Student: What are we starting from, and how does it sit?
The target, a Streptococcus type VII secretion protein: MTTIKMDKEALTTAITNFENKVTIYKDSTVSSIAQFSSFQDVLTGKAYTSLVNSINTTLDTQKQLVAECIVLTDNAKNFAEDISSEESSVSFG
The starting design, a 72-residue minibinder: MKKLKKIVKEIEKSIDIKDELKDSVKDLAKILSNNNPDLAIDIKKIKSKIIKTKKESEDTLPAAKEIEKIIE

Predicted complex (target, then binder):
Amino acid sequence: MTTIKMDKEALTTAITNFENKVTIYKDSTVSSIAQFSSFQDVLTGKAYTSLVNSINTTLDTQKQLVAECIVLTDNAKNFAEDISSEESSVSFG
Amino acid sequence: MKKLKKIVKEIEKSIDIKDELKDSVKDLAKILSNNNPDLAIDIKKIKSKIIKTKKESEDTLPAAKEIEKIIE
Repeated sequence: MTTIKMDKEALTTAITNFENKVTIYKDSTVSSIAQFSSFQDVLTGKAYTSLVNSINTTLDTQKQLVAECIVLTDNAKNFAEDISSEESSVSFG
Repeated sequence: MKKLKKIVKEIEKSIDIKDELKDSVKDLAKILSNNNPDLAIDIKKIKSKIIKTKKESEDTLPAAKEIEKIIE
């Protein structure tokens, strides 16, 4: 409790850094999906099935991870806001 | 041909991004584990998933590079 203000600044910084990394990862995943969709059209035939499956699995896992990271970011932001509201002593009647 | 090189580069980039994401979630873990144990559980799951996803990309990369050489 007595160190919450110091942890709050570290928390806010860590949340911002994490959110930035999640955004980069999301944008990279969207780009990869678009490029692979185009590449997949060129790779037809059984010789490429294992590679196509591996890349599709990777991209699907990445999409799921992005969604989970966004939820984590939101939960961390809400916690940081709760701490800030408590210390600001601002109340609505 | 050149599209496959882009796919290989994107897989390599995603591995680097996952390392940065892992480091960032570690920083969150240090801060949150004392102040919000419910989020600490979520952090452990996210960290494990980042590690697993990184390994999937690392396992896919050799196959993509090998096909790149054959097509070229």

Tutor: The binder lays two helices along a helical, largely hydrophobic target surface. Its first helix runs from target Phe39 and Phe36, past Tyr25 and Phe18, to Phe79. Its second returns along target Leu72, Glu68 and Thr61 to Tyr48. Every structure and change in binding here is computed, not measured.

Student: What does swapping binder Ile7 to Phe do?

Tutor: It is predicted to strengthen binding. In the first helix, Ile7 rests against target Gln35, Phe36 and Phe39. Phe keeps both aromatic neighbours, reaches target Ser32 and Ile55, and forms a backbone hydrogen bond with Gln35. The larger ring probably fills this hydrophobic patch better. This mutant becomes the running best, the base for further swaps.

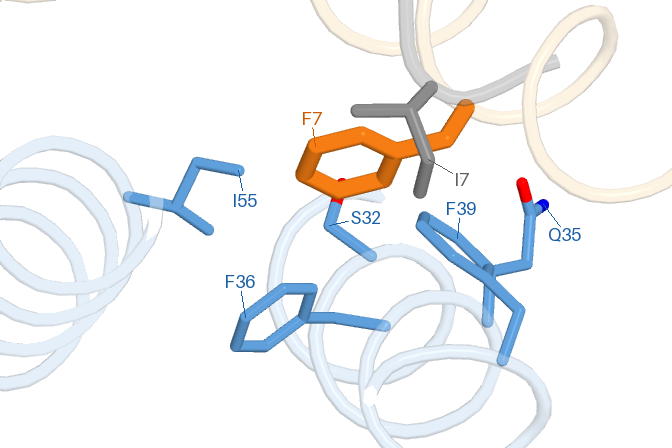
Ile7 to Phe beside target Phe36, Phe39 and Ile55, with the old side chain gray, the new one orange and target residues blue. Dashes in these pictures mark polar contacts in a single prediction; the discussion ignores those that don't recur across predictions.

Student: And binder Glu56 to Pro, in the second helix?

Tutor: That is predicted to weaken binding. Glu56 hydrogen-bonds to target Thr61, whereas Pro loses that bond and only grazes target Thr58. Proline also lacks the backbone NH that a helix relies on, which may add to the cost. Glu stays.

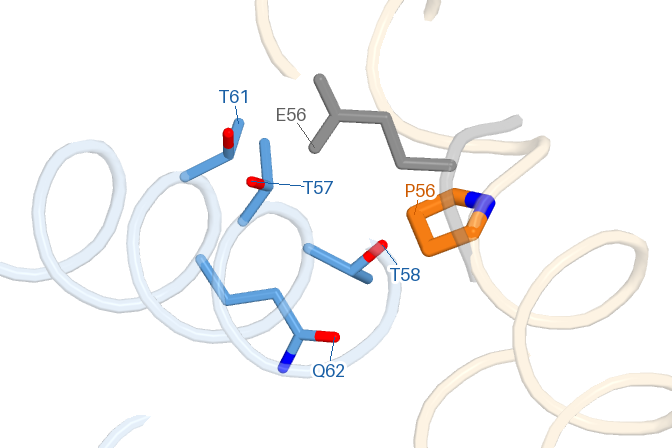
Glu56 to Pro, with target Thr58 and Thr61.

Student: What about binder Lys6 to Arg, in the first helix?

Tutor: The swap is predicted to be neutral. Both long, positive side chains lie against target Gln35, so little changes and it is not kept.

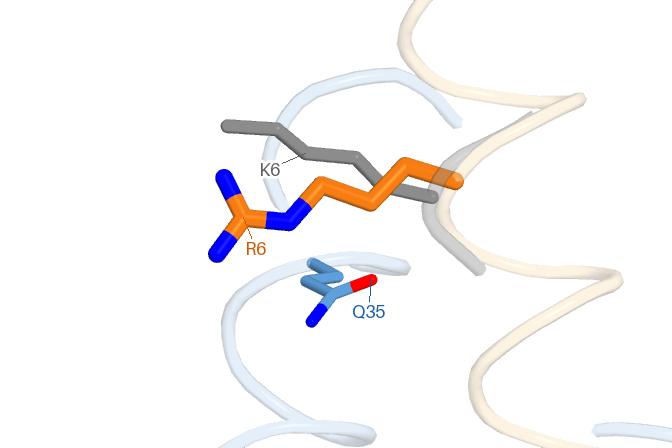
Lys6 to Arg, with target Gln35.

Student: And binder Lys49 to Arg, in the second helix?

Tutor: Predicted binding is about the same. Arg retains Lys49's salt bridge to target Glu68 but gives up a hydrogen bond to target Gln64 and contact with Leu65. Those losses seem to matter little, and the running best stands.

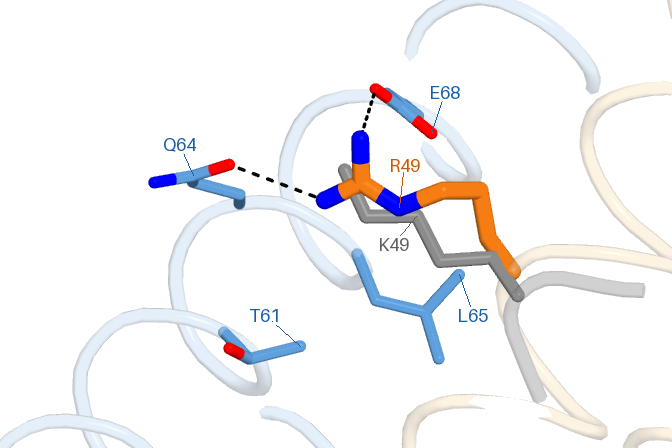
Lys49 to Arg, with target Gln64, Leu65 and Glu68.

Student: How does binder Leu4 to Phe fare, early in the first helix?

Tutor: It is predicted to be neutral. Leu4 touches target Phe39, and Phe extends to target Leu43 too. Elsewhere, binder Lys3 loses target Ser38 and binder Glu56 its bond to target Thr61, perhaps offsetting the gain. Leu remains.

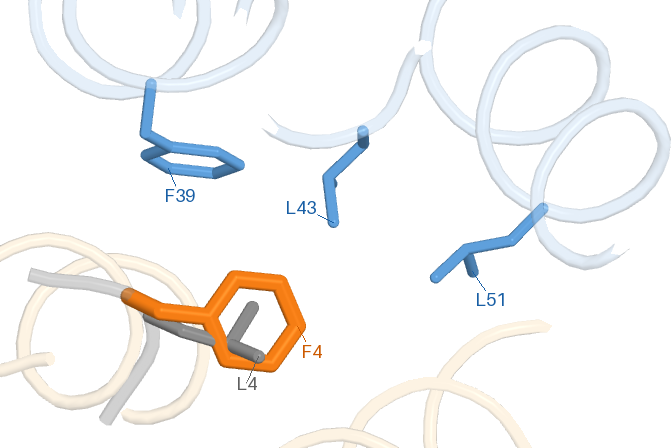
Leu4 to Phe, with target Phe39 and Leu43.

Student: What happens with binder Lys6 to Leu?

Tutor: This mutant is a better predicted binder, and becomes the running best. Leu only brushes target Gln35, which Lys lay against, so local contacts don't explain it. Farther away, binder Glu56 settles against target Thr58 and Thr61, while binder Leu39 loses target Leu72 and Ala76. Since Arg made no difference, removing the charge may help, as may leucine's preference for helices.

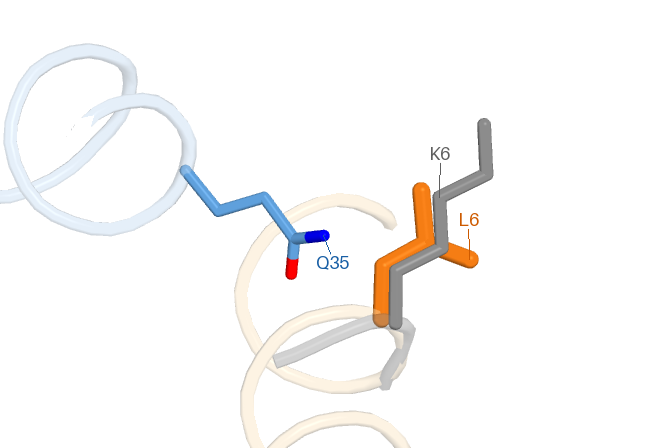
Lys6 to Leu, with target Gln35.

Student: And binder Glu56 to Gln?

Tutor: It is predicted to be deleterious, so Glu stays. Gln still touches target Thr58 and Thr61 and hydrogen-bonds to Thr61, though nearby binder Thr60 loses its bond to target Thr58. Both Pro and Gln remove a negative charge, so the carboxylate itself may matter.

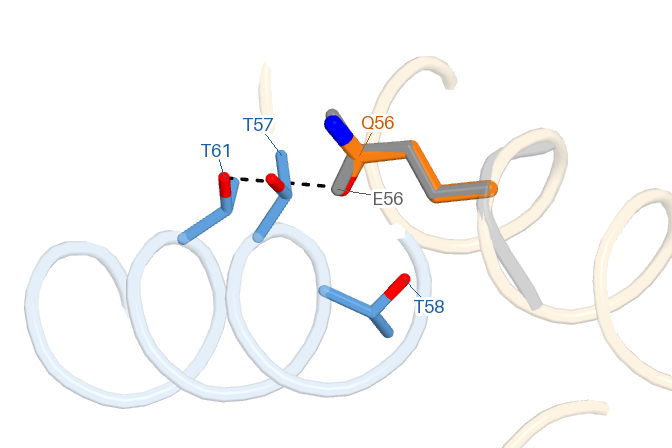
Glu56 to Gln, with target Thr58 and Thr61.

Student: What about binder Met1 to Leu, at the chain's tip?

Tutor: The result is a poorer predicted binder. Met1 reaches target Val42, while Leu finds no lasting contact. The longer, flexible Met probably spans the gap more easily, and it is retained.

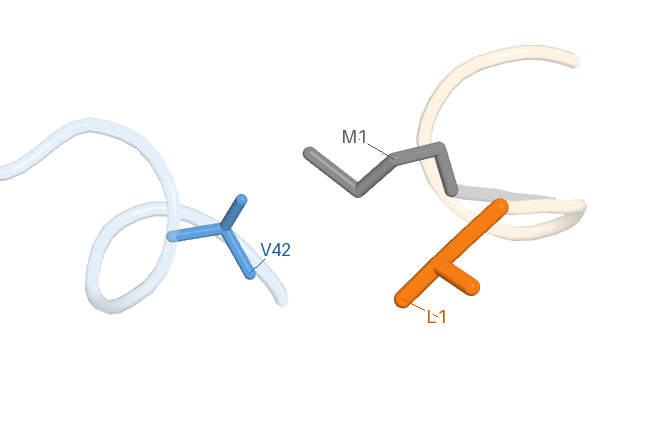
Met1 to Leu, with target Val42.

Student: And binder Lys52 to Arg, in the second helix?

Tutor: This is predicted to weaken binding and is dropped. Lys52 just skims target Thr61, and Arg has no stable partner. Binder Lys49 and Glu56 also stop nestling against target Thr61, so the cost may come from unsettling these neighbours.

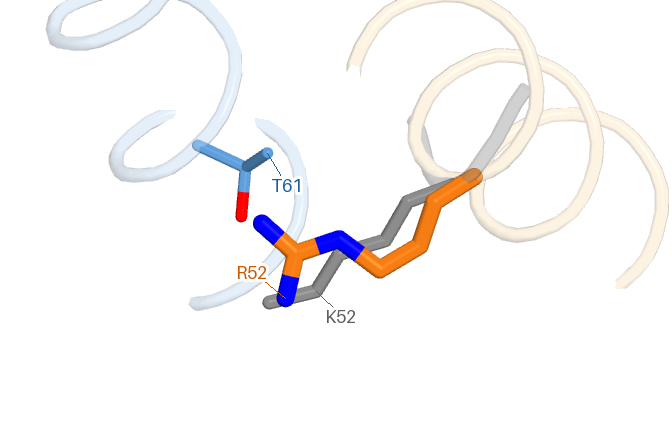
Lys52 to Arg, with target Thr61.

Student: What does binder Asn35 to Asp do, at the end of the first helix?

Tutor: The swap is predicted to be deleterious. Asn35 touches target Met6 and Phe79, but Asp keeps only Met6. A charged group is plausibly less comfortable than a neutral amide beside these nonpolar residues. Asn stays.

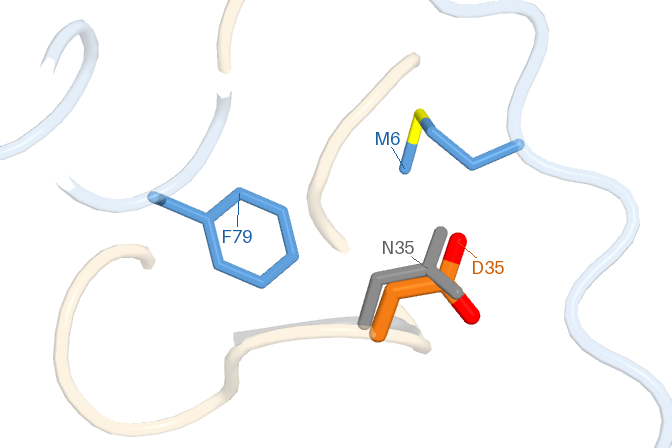
Asn35 to Asp, with target Met6 and Phe79.

Student: How about binder Lys49 to Trp?

Tutor: It is predicted to be neutral, leaving the running best unchanged. Trp loses the salt bridge to target Glu68 and the hydrogen bond to Gln64, yet covers both residues along with Thr61 and Leu65. Broad packing may replace the polar bonds. With Arg also tolerated, this position seems to accept varied large side chains.

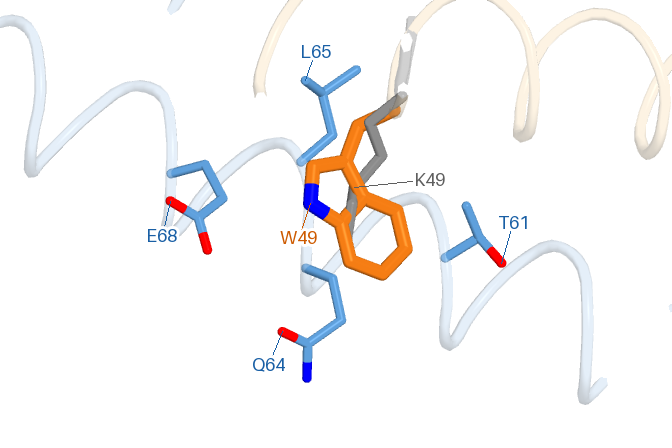
Lys49 to Trp, with target Thr61, Gln64, Leu65 and Glu68.

Student: And binder Phe7 to Met?

Tutor: That mutant is a poorer predicted binder. Met keeps contact with target Gln35, Phe36 and Ile55, but loses Ser32, Phe39 and the backbone hydrogen bond with Gln35. Phe outranks both Ile and Met, suggesting that a broad ring suits this patch, and it stays.

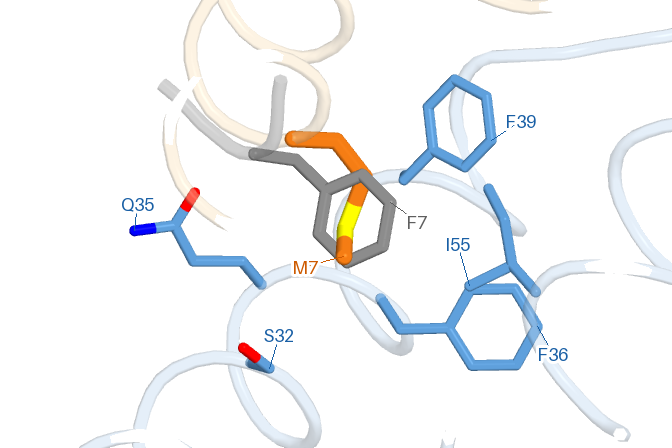
Phe7 to Met, with target Phe36, Phe39 and Ile55.

Student: What about binder Lys3 to His, early in the first helix?

Tutor: The swap is predicted to be beneficial and joins the running best. Like Lys, His sits against target Ser38 and Phe39, but it adds a hydrogen bond to target Gln35. Binder Phe7 loses its backbone bond with that residue and gains contact with target Leu59. A ring that can both pack and hydrogen-bond likely suits this partly polar edge.

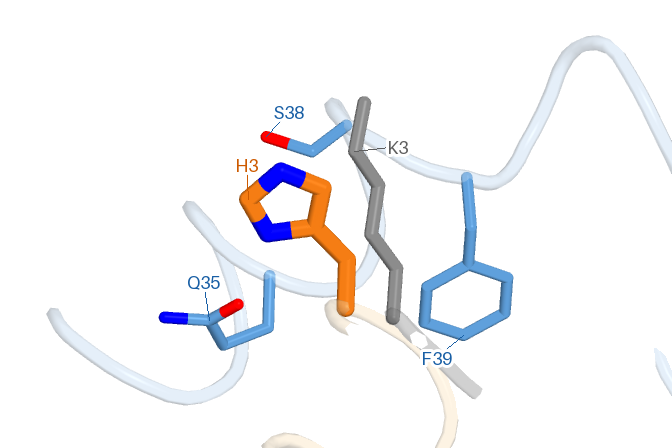
Lys3 to His, with target Gln35, Ser38 and Phe39.

Student: And binder Leu21 to Met, midway along the first helix?

Tutor: It is predicted to weaken binding, so Leu is kept. Leu21 nestles among target Phe18, Lys21, Val22 and Tyr25. Met loses Val22, and binder Leu28 parts from target Phe18. The branched shape probably fits this hollow more snugly.

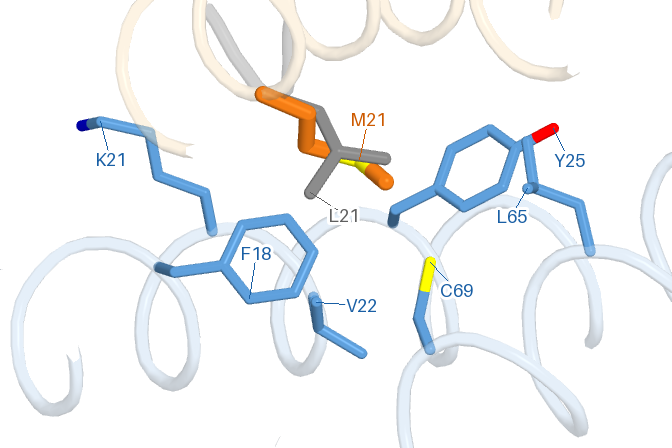
Leu21 to Met, with target Phe18, Lys21, Val22 and Tyr25.

Student: What happens with binder Ser24 to Ala, a turn further along?

Tutor: Predicted binding hardly changes, and Ser remains. In the running best, Ser24 rests on target Phe18, and Ala does likewise while also touching target Lys21. The hydroxyl appears dispensable.

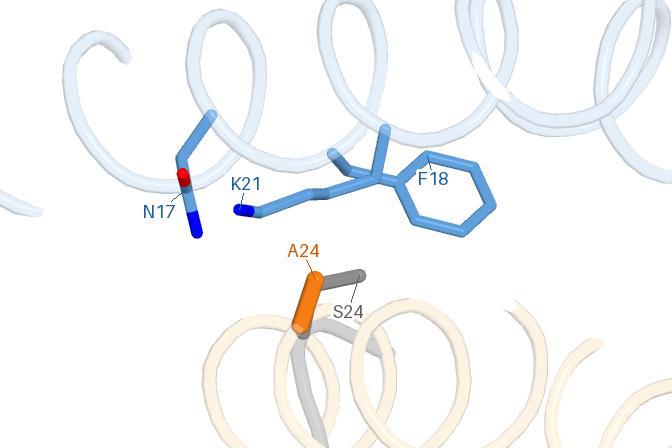
Ser24 to Ala, with target Phe18 and Lys21.

Student: And binder Ile43 to Val, in the second helix?

Tutor: This is predicted to be deleterious and is not kept. Both residues contact target Leu72, so the local contacts leave the cause unclear. Val is one carbon smaller and may pack more loosely.

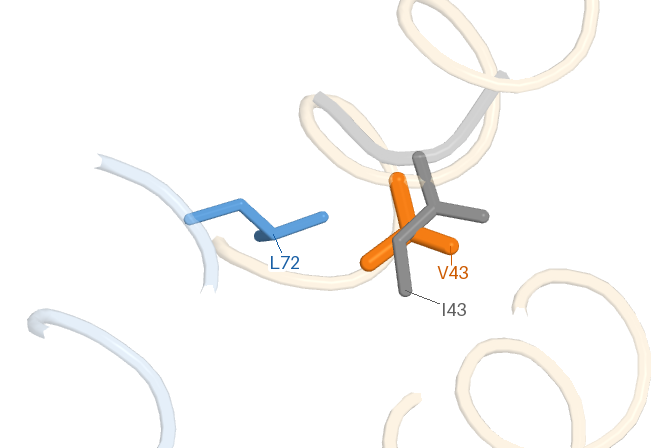
Ile43 to Val, with target Leu72.

Student: Which design is best overall?

Tutor: The one carrying Ile7 to Phe, Lys6 to Leu and Lys3 to His. It is a far better predicted binder than the start, with a confidently modelled interface.
Its sequence: MKHLKLFVKEIEKSIDIKDELKDSVKDLAKILSNNNPDLAIDIKKIKSKIIKTKKESEDTLPAAKEIEKIIE

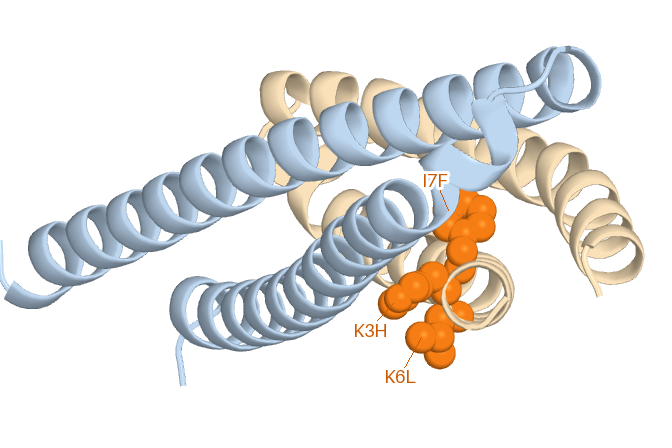
The final complex, with the target pale blue, the binder pale orange and side chains that differ from the start as orange spheres.

Student: So what does this target want from a binder?

Tutor: The predictions favor close hydrophobic packing with polar bonds along the edges. At one end, that means an aromatic binder residue 7 against target Phe36, Phe39 and Ile55, a hydrogen-bonding His3 beside target Gln35, Leu rather than a positive residue at binder position 6, and Met1 reaching target Val42.

Further along, they favor binder Leu21 between target Phe18 and Tyr25, Ile43 on target Leu72, neutral Asn35 by target Phe79, and acidic Glu56 by target Thr58 and Thr61. Binder positions 4, 24 and 49 tolerate the alternatives tried.

They argue against Met at binder positions 7 or 21, Leu at 1, Asp at 35, Val at 43, Arg at 52, and Pro or Gln at 56. Even swaps that look conservative can cost predicted binding on this surface.